Side chains at the interface of a minibinder and an SseB domain protein

A tryptophan on a β-strand is the landmark of this binding site, which combines nonpolar strand residues with proline-bearing loops and several charged groups. The target is an SseB protein N-terminal domain-containing protein from Streptomyces, and the binder is a helical protein of 94 residues. All structures and mutation effects described here are computed, not measured.

Target sequence: MSLADEVAAAHAGDPNPAALVGEFRRTPVLIPLVNDSLMTAELSGIRWLYAFSDEQELARFAVSRGAAPETELSYARAVGARLLDVVIPAIEGPAGVVLDAGSEQGMVFPPVSGIVPDSVAIDLTEPGKADSRPDAPVAGGAA

Starting binder: MIEELEKEIEKYDEEAKKILNSDSKENEDKEALKAALFMIRAIYKPRLERLIKKAKKLIEEGASDEEIEKVLRRIEYILDVIFDRLNRFKKDIQ

Computed backbone of the complex, before any changes:
Amino acid sequence: MSLADEVAAAHAGDPNPAALVGEFRRTPVLIPLVNDSLMTAELSGIRWLYAFSDEQELARFAVSRGAAPETELSYARAVGARLLDVVIPAIEGPAGVVLDAGSEQGMVFPPVSGIVPDSVAIDLTEPGKADSRPDAPVAGGAA
Amino acid sequence: MIEELEKEIEKYDEEAKKILNSDSKENEDKEALKAALFMIRAIYKPRLERLIKKAKKLIEEGASDEEIEKVLRRIEYILDVIFDRLNRFKKDIQ
């Protein structure tokens, strides 16, 4: 079963998080670069890395955000596992992946155990109030 | 104590469902946050249910207070994290 099949099942009300993550990890995706940096946005205290299934989805998103049709878009290719295991831990603070933003077939991979490495999973590294309590003591592996 | 945690889990699930069922098609950021909430709920609800079952089994078996408290603290920690994120998502979605 492909990532697209698992995403479709989730949207139909039958999500299988383990299968979604497993398929994403094996799936090549495009990671757009903006001024040689990863394209990210911060929403609700989490930094979201944008990733796209193919060039059509990337182009649609870029145009929706105001890119001119002639604008050259740089991107890297990587399997989802590289994003989750290497790229996400390199981002400062809690980070996740948004796959195919703006599409009805999109999906989100939040920074939780079972998705990202334990060292950066919010349910293992932060007491849940660390982002809202600047003076709070650091517990466990939270940085 | 377990009954309070079960009520908290149900409260989380009810609040999450309300947000997930709300209309946000006109806003791409809101749809992304709902997708994040969807995944967080899908992952944590089964984990919390398994931890509740583990706590009940430990109590039934007469396990030490220390063993029981460790499981209850894990449940409390998870609830604290997911409620904090739910409240942040709610502010940005509404």

Mutations are always in the binder. Each variant is built on and compared with the reference, the best design so far.

1. The mutation p.Val81Phe enlarges a helix 3 residue that rests against target Ile122 and Asp123. The variant is predicted to bind far better and becomes the reference. The ring keeps both contacts and also reaches target Val112, probably filling nonpolar space that valine leaves open.

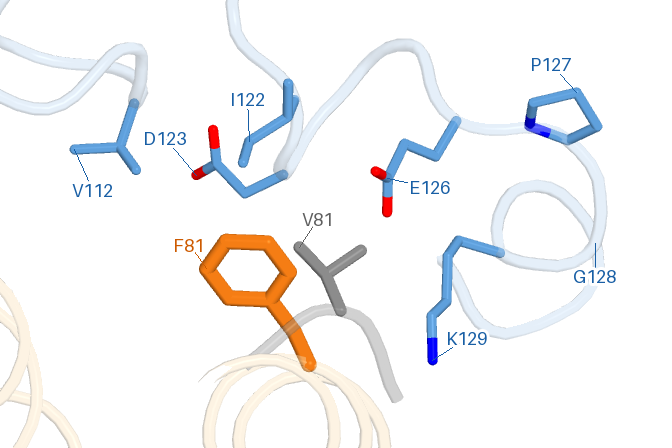
The p.Val81Phe site, with the old side chain gray, the new one orange, and target residues including Val112, Ile122 and Asp123 blue. Here and below, any dashes link polar atoms that lie close in one sampled model; some don't hold up in repeat predictions, and the text doesn't count them.

2. In helix 2, p.Asp29Met replaces an acid touching target Leu43. Predicted binding is worse, so Asp29 stays. Methionine meets target Ala41 and Trp48 as well as Leu43, added contacts that do not explain the decline.

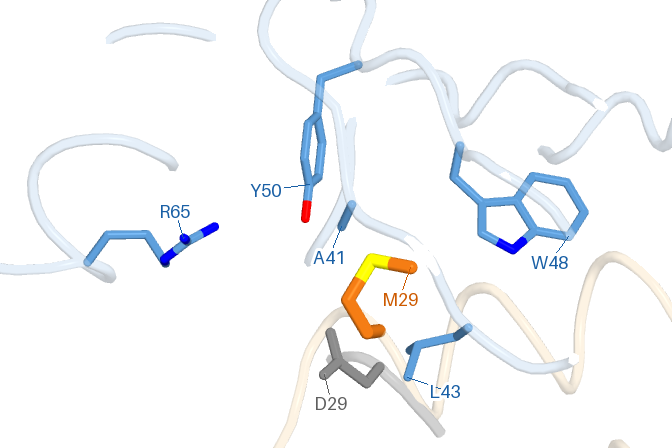
The p.Asp29Met site beside target Ala41, Leu43 and Trp48.

3. This variant combines p.Ala32Gln and p.Arg47Asn in helix 2 with p.Phe89His in helix 3. Ala32 contacts target Val98, Arg47 grazes target Ser113, and Phe89 lies against target Ser44 and Ile46. The combination is predicted to bind far worse and is dropped. The binder cannot be placed reliably, so its new contacts are unknown. Polar groups facing valine and isoleucine may be costly, but no single mutation can be blamed.

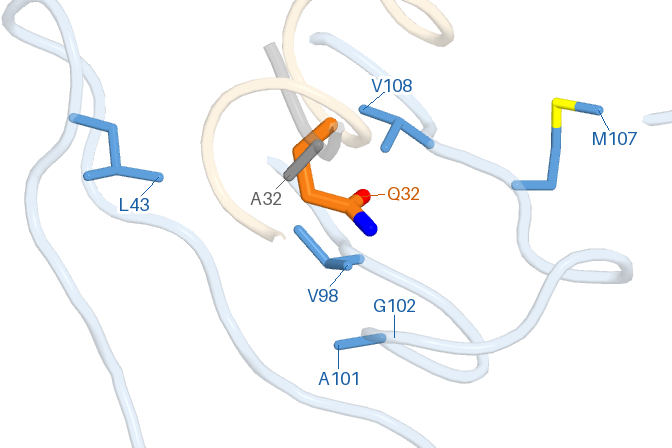
The p.Ala32Gln site, laid onto the reference pose, with target Leu43, Val98 and Val108.

4. With p.Ala35Gly, helix 2 loses a methyl group that touches target Val108. This variant is predicted to bind better and is carried forward. Glycine only brushes Val108, while binder Met39 gains target Pro17. Removing the methyl may let the helix settle more comfortably.

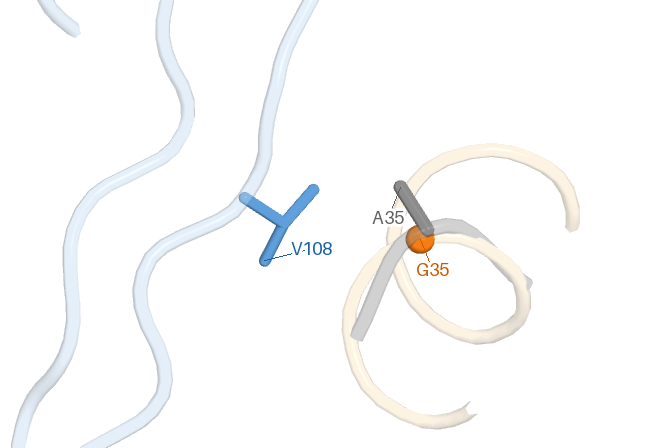
The p.Ala35Gly site opposite target Val108.

5. Next, p.Met39Trp changes a helix 2 residue nestled among target Pro17, Leu20, Met107, Phe109 and Pro110. Binding is predicted to be far worse, and methionine remains. No dependable bound arrangement emerges. A rigid indole is plausibly too bulky for a pocket that accommodates a slim, flexible chain.

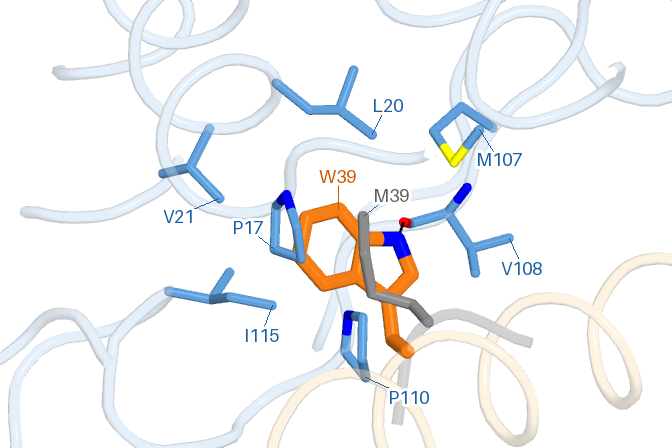
The p.Met39Trp site among target Pro17, Leu20, Met107 and Pro110.

6. The mutation p.Leu33Glu puts an acid where helix 2 leans on target Leu43 and Ser44. The prediction is for far worse binding, so leucine is kept. Glutamate still touches Leu43 and hydrogen bonds to Ser44, but binder Phe89 loses target Ile46. The new bond probably cannot repay the cost of stripping water from a charge.

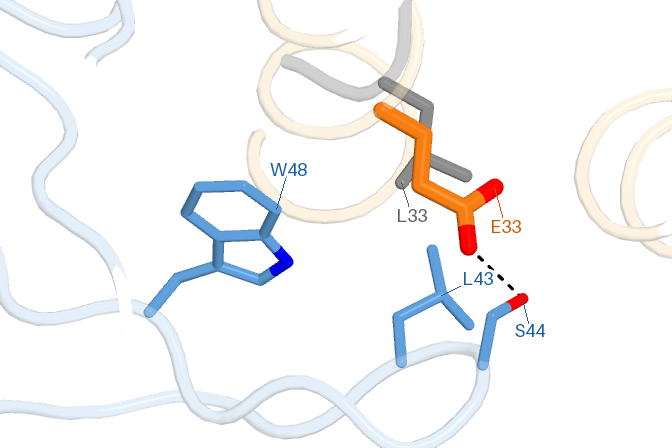
The p.Leu33Glu site with target Leu43, Ser44 and Trp48.

7. In p.Phe38Ile, a branched chain replaces a helix 2 ring spanning target Ala10 and Pro15. The variant is predicted to bind worse and is set aside. Isoleucine retains only Pro15, apparently lacking the ring's reach.

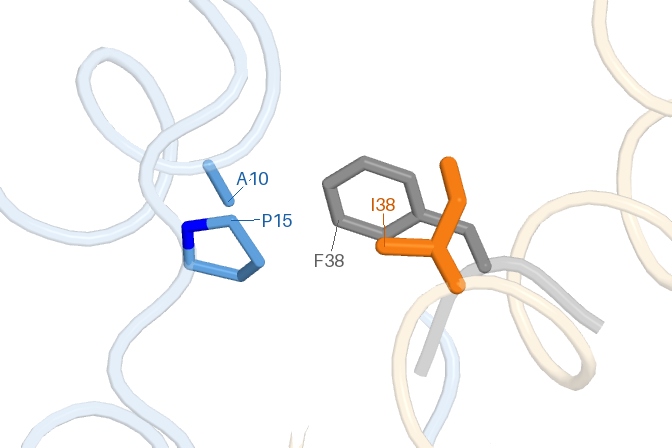
The p.Phe38Ile site beside target Ala10 and Pro15.

8. In helix 1, p.Ile19Val shortens a residue with no persistent target contact. Predicted binding is essentially unchanged, and the reference stands. Valine also stays clear of the target, which likely explains the indifference.

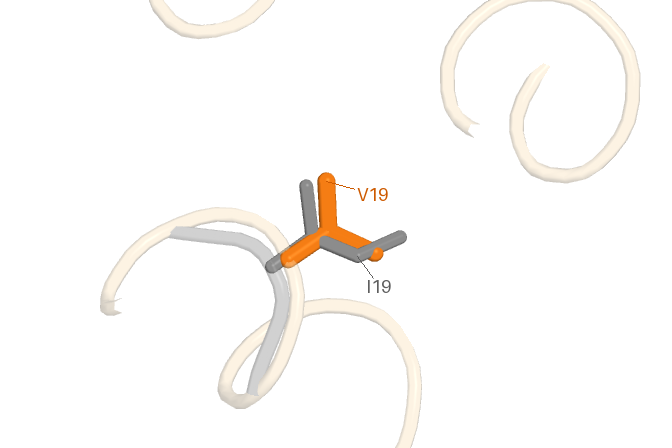
The p.Ile19Val site, with no target residue near enough to draw.

9. Here p.Ile19Val returns alongside two helix 2 mutations, p.Ala32Ile and p.Tyr44Phe. Ile19 lies off the interface, Ala32 touches target Val98, and Tyr44 both touches and hydrogen bonds to target Asp123. Together they are predicted to bind better, and all three enter the reference. The binder shifts: Ile32 contacts target Leu43, Trp48 and Val98, while Phe44 gives up the hydrogen bond and lies against target Val112 and Asp123. Since p.Ile19Val alone is neutral, fuller nonpolar packing from helix 2 is the likely cause, though the contributions cannot be separated.

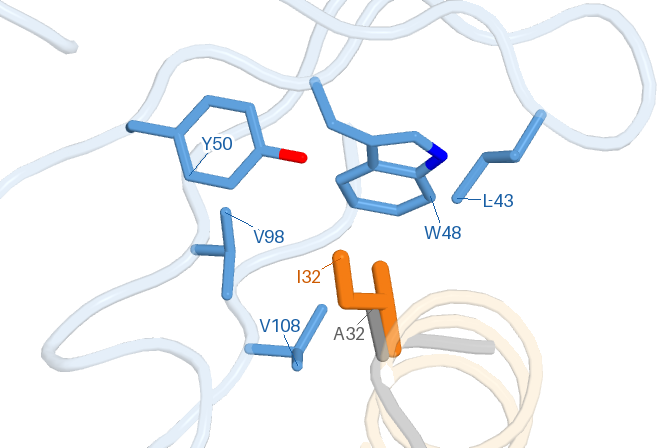
The p.Ala32Ile site among target Leu43, Trp48 and Val98.

10. The mutation p.Asp29Met is now made in this reference, where Asp29 still touches target Leu43. This time predicted binding barely moves, and aspartate is retained. Methionine contacts only Leu43. The contrast with variant 2 suggests that a mutation's effect depends on its surroundings.

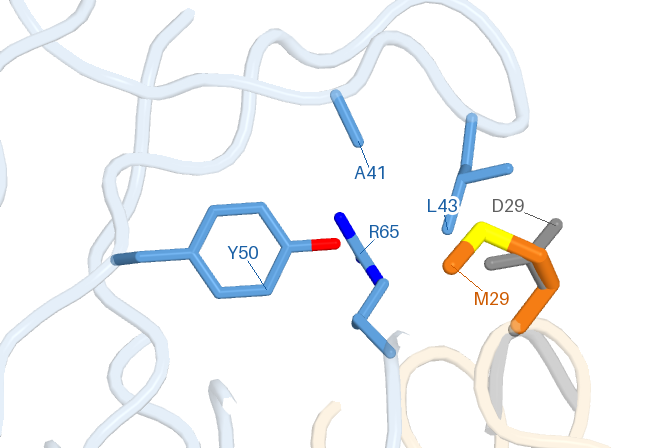
The p.Asp29Met site with target Ala41, Leu43, Tyr50 and Arg65.

11. Helix 2 receives p.Glu28Phe, p.Met39Val and p.Ile43Thr together. Glu28 hydrogen bonds to target Tyr50 and pairs with target Arg65; Met39 contacts target Leu20, Met107 and Pro110; Ile43 contacts target Pro17 and Ile115. The variant is predicted to bind about as well and is not adopted. In a shifted pose, Val39 keeps only Pro110 and Thr43 makes glancing contacts, but Phe28 spreads over target Phe61, Ser64, Arg65 and Gly102. Gains and losses may cancel.

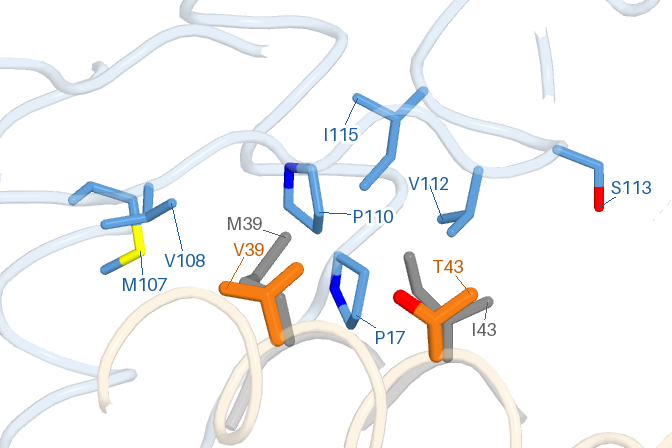
The p.Met39Val and p.Ile43Thr sites with target Pro17, Met107, Pro110 and Ile115.

12. Another combination joins p.Met39Arg, p.Phe44Glu and p.Phe89Val. On the target, Met39 touches Leu20, Met107 and Pro110, Phe44 touches Val112 and Asp123, and Phe89 touches Ser44 and Ile46. Far worse binding is predicted, leaving the reference in place. Arg39 hydrogen bonds to the backbone of target Val108 but brings charge into a nonpolar pocket. Glu44 sits near the like charge of Asp123, and Val89 scarcely reaches Ser44. Any of these could contribute.

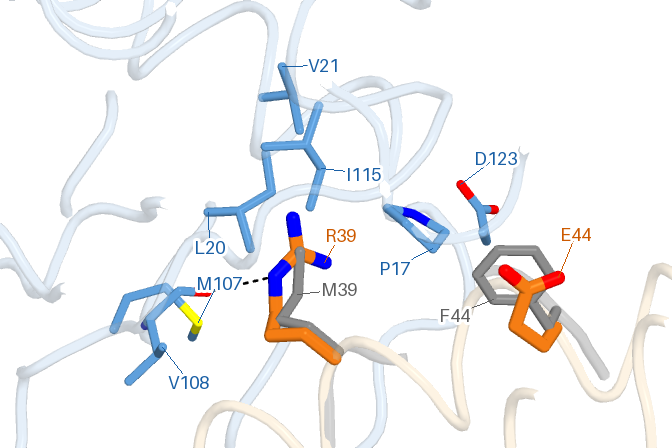
The p.Met39Arg and p.Phe44Glu sites with target Leu20, Met107, Val108 and Asp123.

13. In helix 3, p.Tyr77Val removes a side chain that rests on target Asp123 and hydrogen bonds to its backbone. Predicted binding holds roughly level, and tyrosine stays. Valine makes no lasting target contact, while binder Glu8 gains a salt bridge to target Arg133. Either the tyrosine adds little or new contacts compensate.

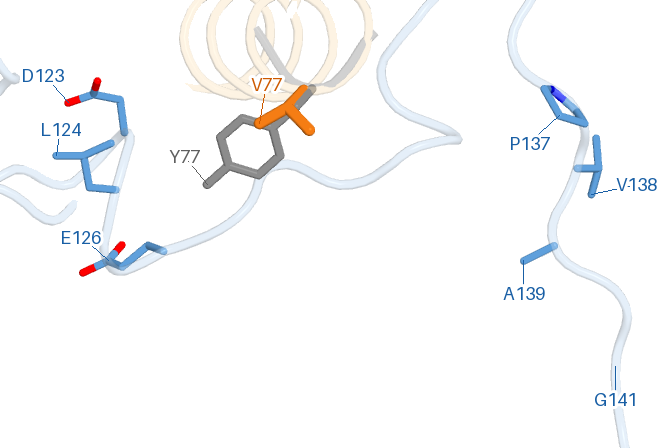
The p.Tyr77Val site near target Asp123, Leu124 and Glu126.

14. With p.Arg47Met, helix 2 exchanges a residue that hydrogen bonds to target Ser113 and forms a salt bridge with target Asp123. The variant is predicted to bind much the same and is not kept. Methionine has no steady target partner, so arginine's bonds may be worth little, perhaps because water competes for them.

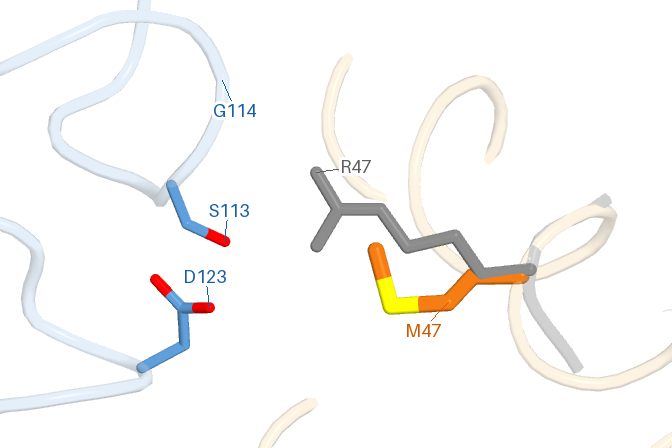
The p.Arg47Met site beside target Ser113, Gly114 and Asp123.

15. The mutation p.Leu33Trp enlarges the helix 2 residue lying against target Leu43 and Ser44. Binding is predicted to be worse, so leucine remains. Tryptophan keeps only Leu43, binder Ile40 loses target Val112, and binder Phe89 loses target Ile46. The bulk probably disturbs packing beyond its own position.

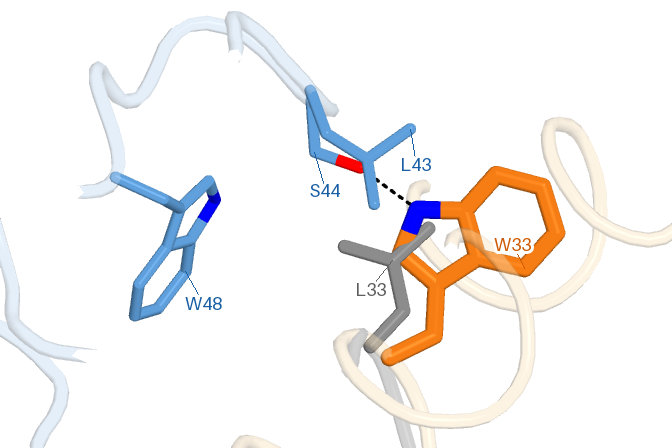
The p.Leu33Trp site with target Leu43, Ser44 and Trp48.

16. In helix 3, p.Arg88Lys alters a salt-bridge partner of target Glu126. No appreciable change in binding is predicted, and arginine is retained. Lysine lacks the bridge and merely skims target Ser44, suggesting that this charge pair is dispensable.

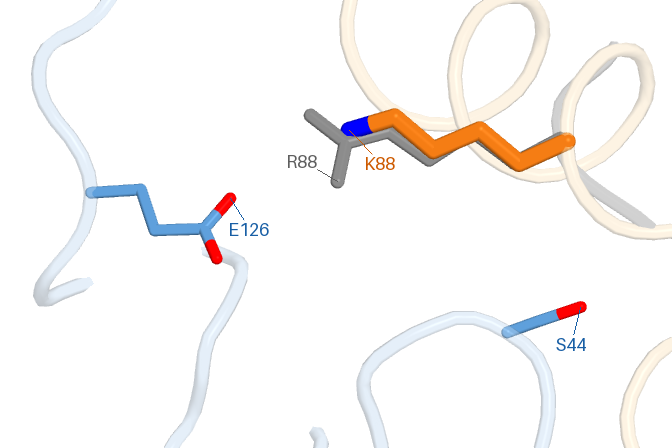
The p.Arg88Lys site with target Ser44 and Glu126.

The best design of the series is variant 9, which carries p.Ile19Val, p.Ala32Ile, p.Ala35Gly, p.Tyr44Phe and p.Val81Phe. It is predicted to bind far better than the starting binder, and its interface is modelled with confidence.

Final binder: MIEELEKEIEKYDEEAKKVLNSDSKENEDKEILKGALFMIRAIFKPRLERLIKKAKKLIEEGASDEEIEKVLRRIEYILDFIFDRLNRFKKDIQ

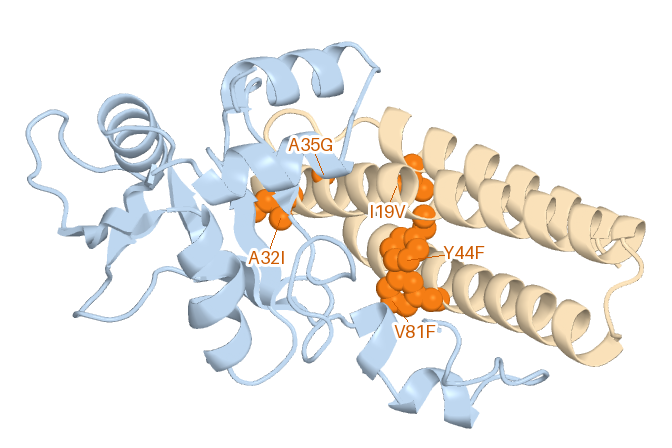
The whole final complex, with the target pale blue, the binder pale orange, and side chains that differ from the start as orange spheres.

For this target, the predictions favor well-fitted nonpolar side chains on binder helices 2 and 3. The clearest preferences are phenylalanine at 81 against target Val112 and Ile122, phenylalanine at 38 across target Ala10 and Pro15, leucine at 33 beside target Leu43, flexible methionine at 39, and glycine at 35. Isoleucine at 32 against target Trp48, and phenylalanines at 44 and 89, are supported only by combined mutations. The polar contacts of binder positions 47, 77 and 88 can each be lost at little predicted cost.

The predictions disfavor tryptophan at binder positions 33 and 39 and an acid at 33, and, less certainly, charges at 39 and 44 or polar residues at 32 and 89. Methionine at 29 brings no predicted benefit even when it touches more of the target, so fit appears to matter more than added contact.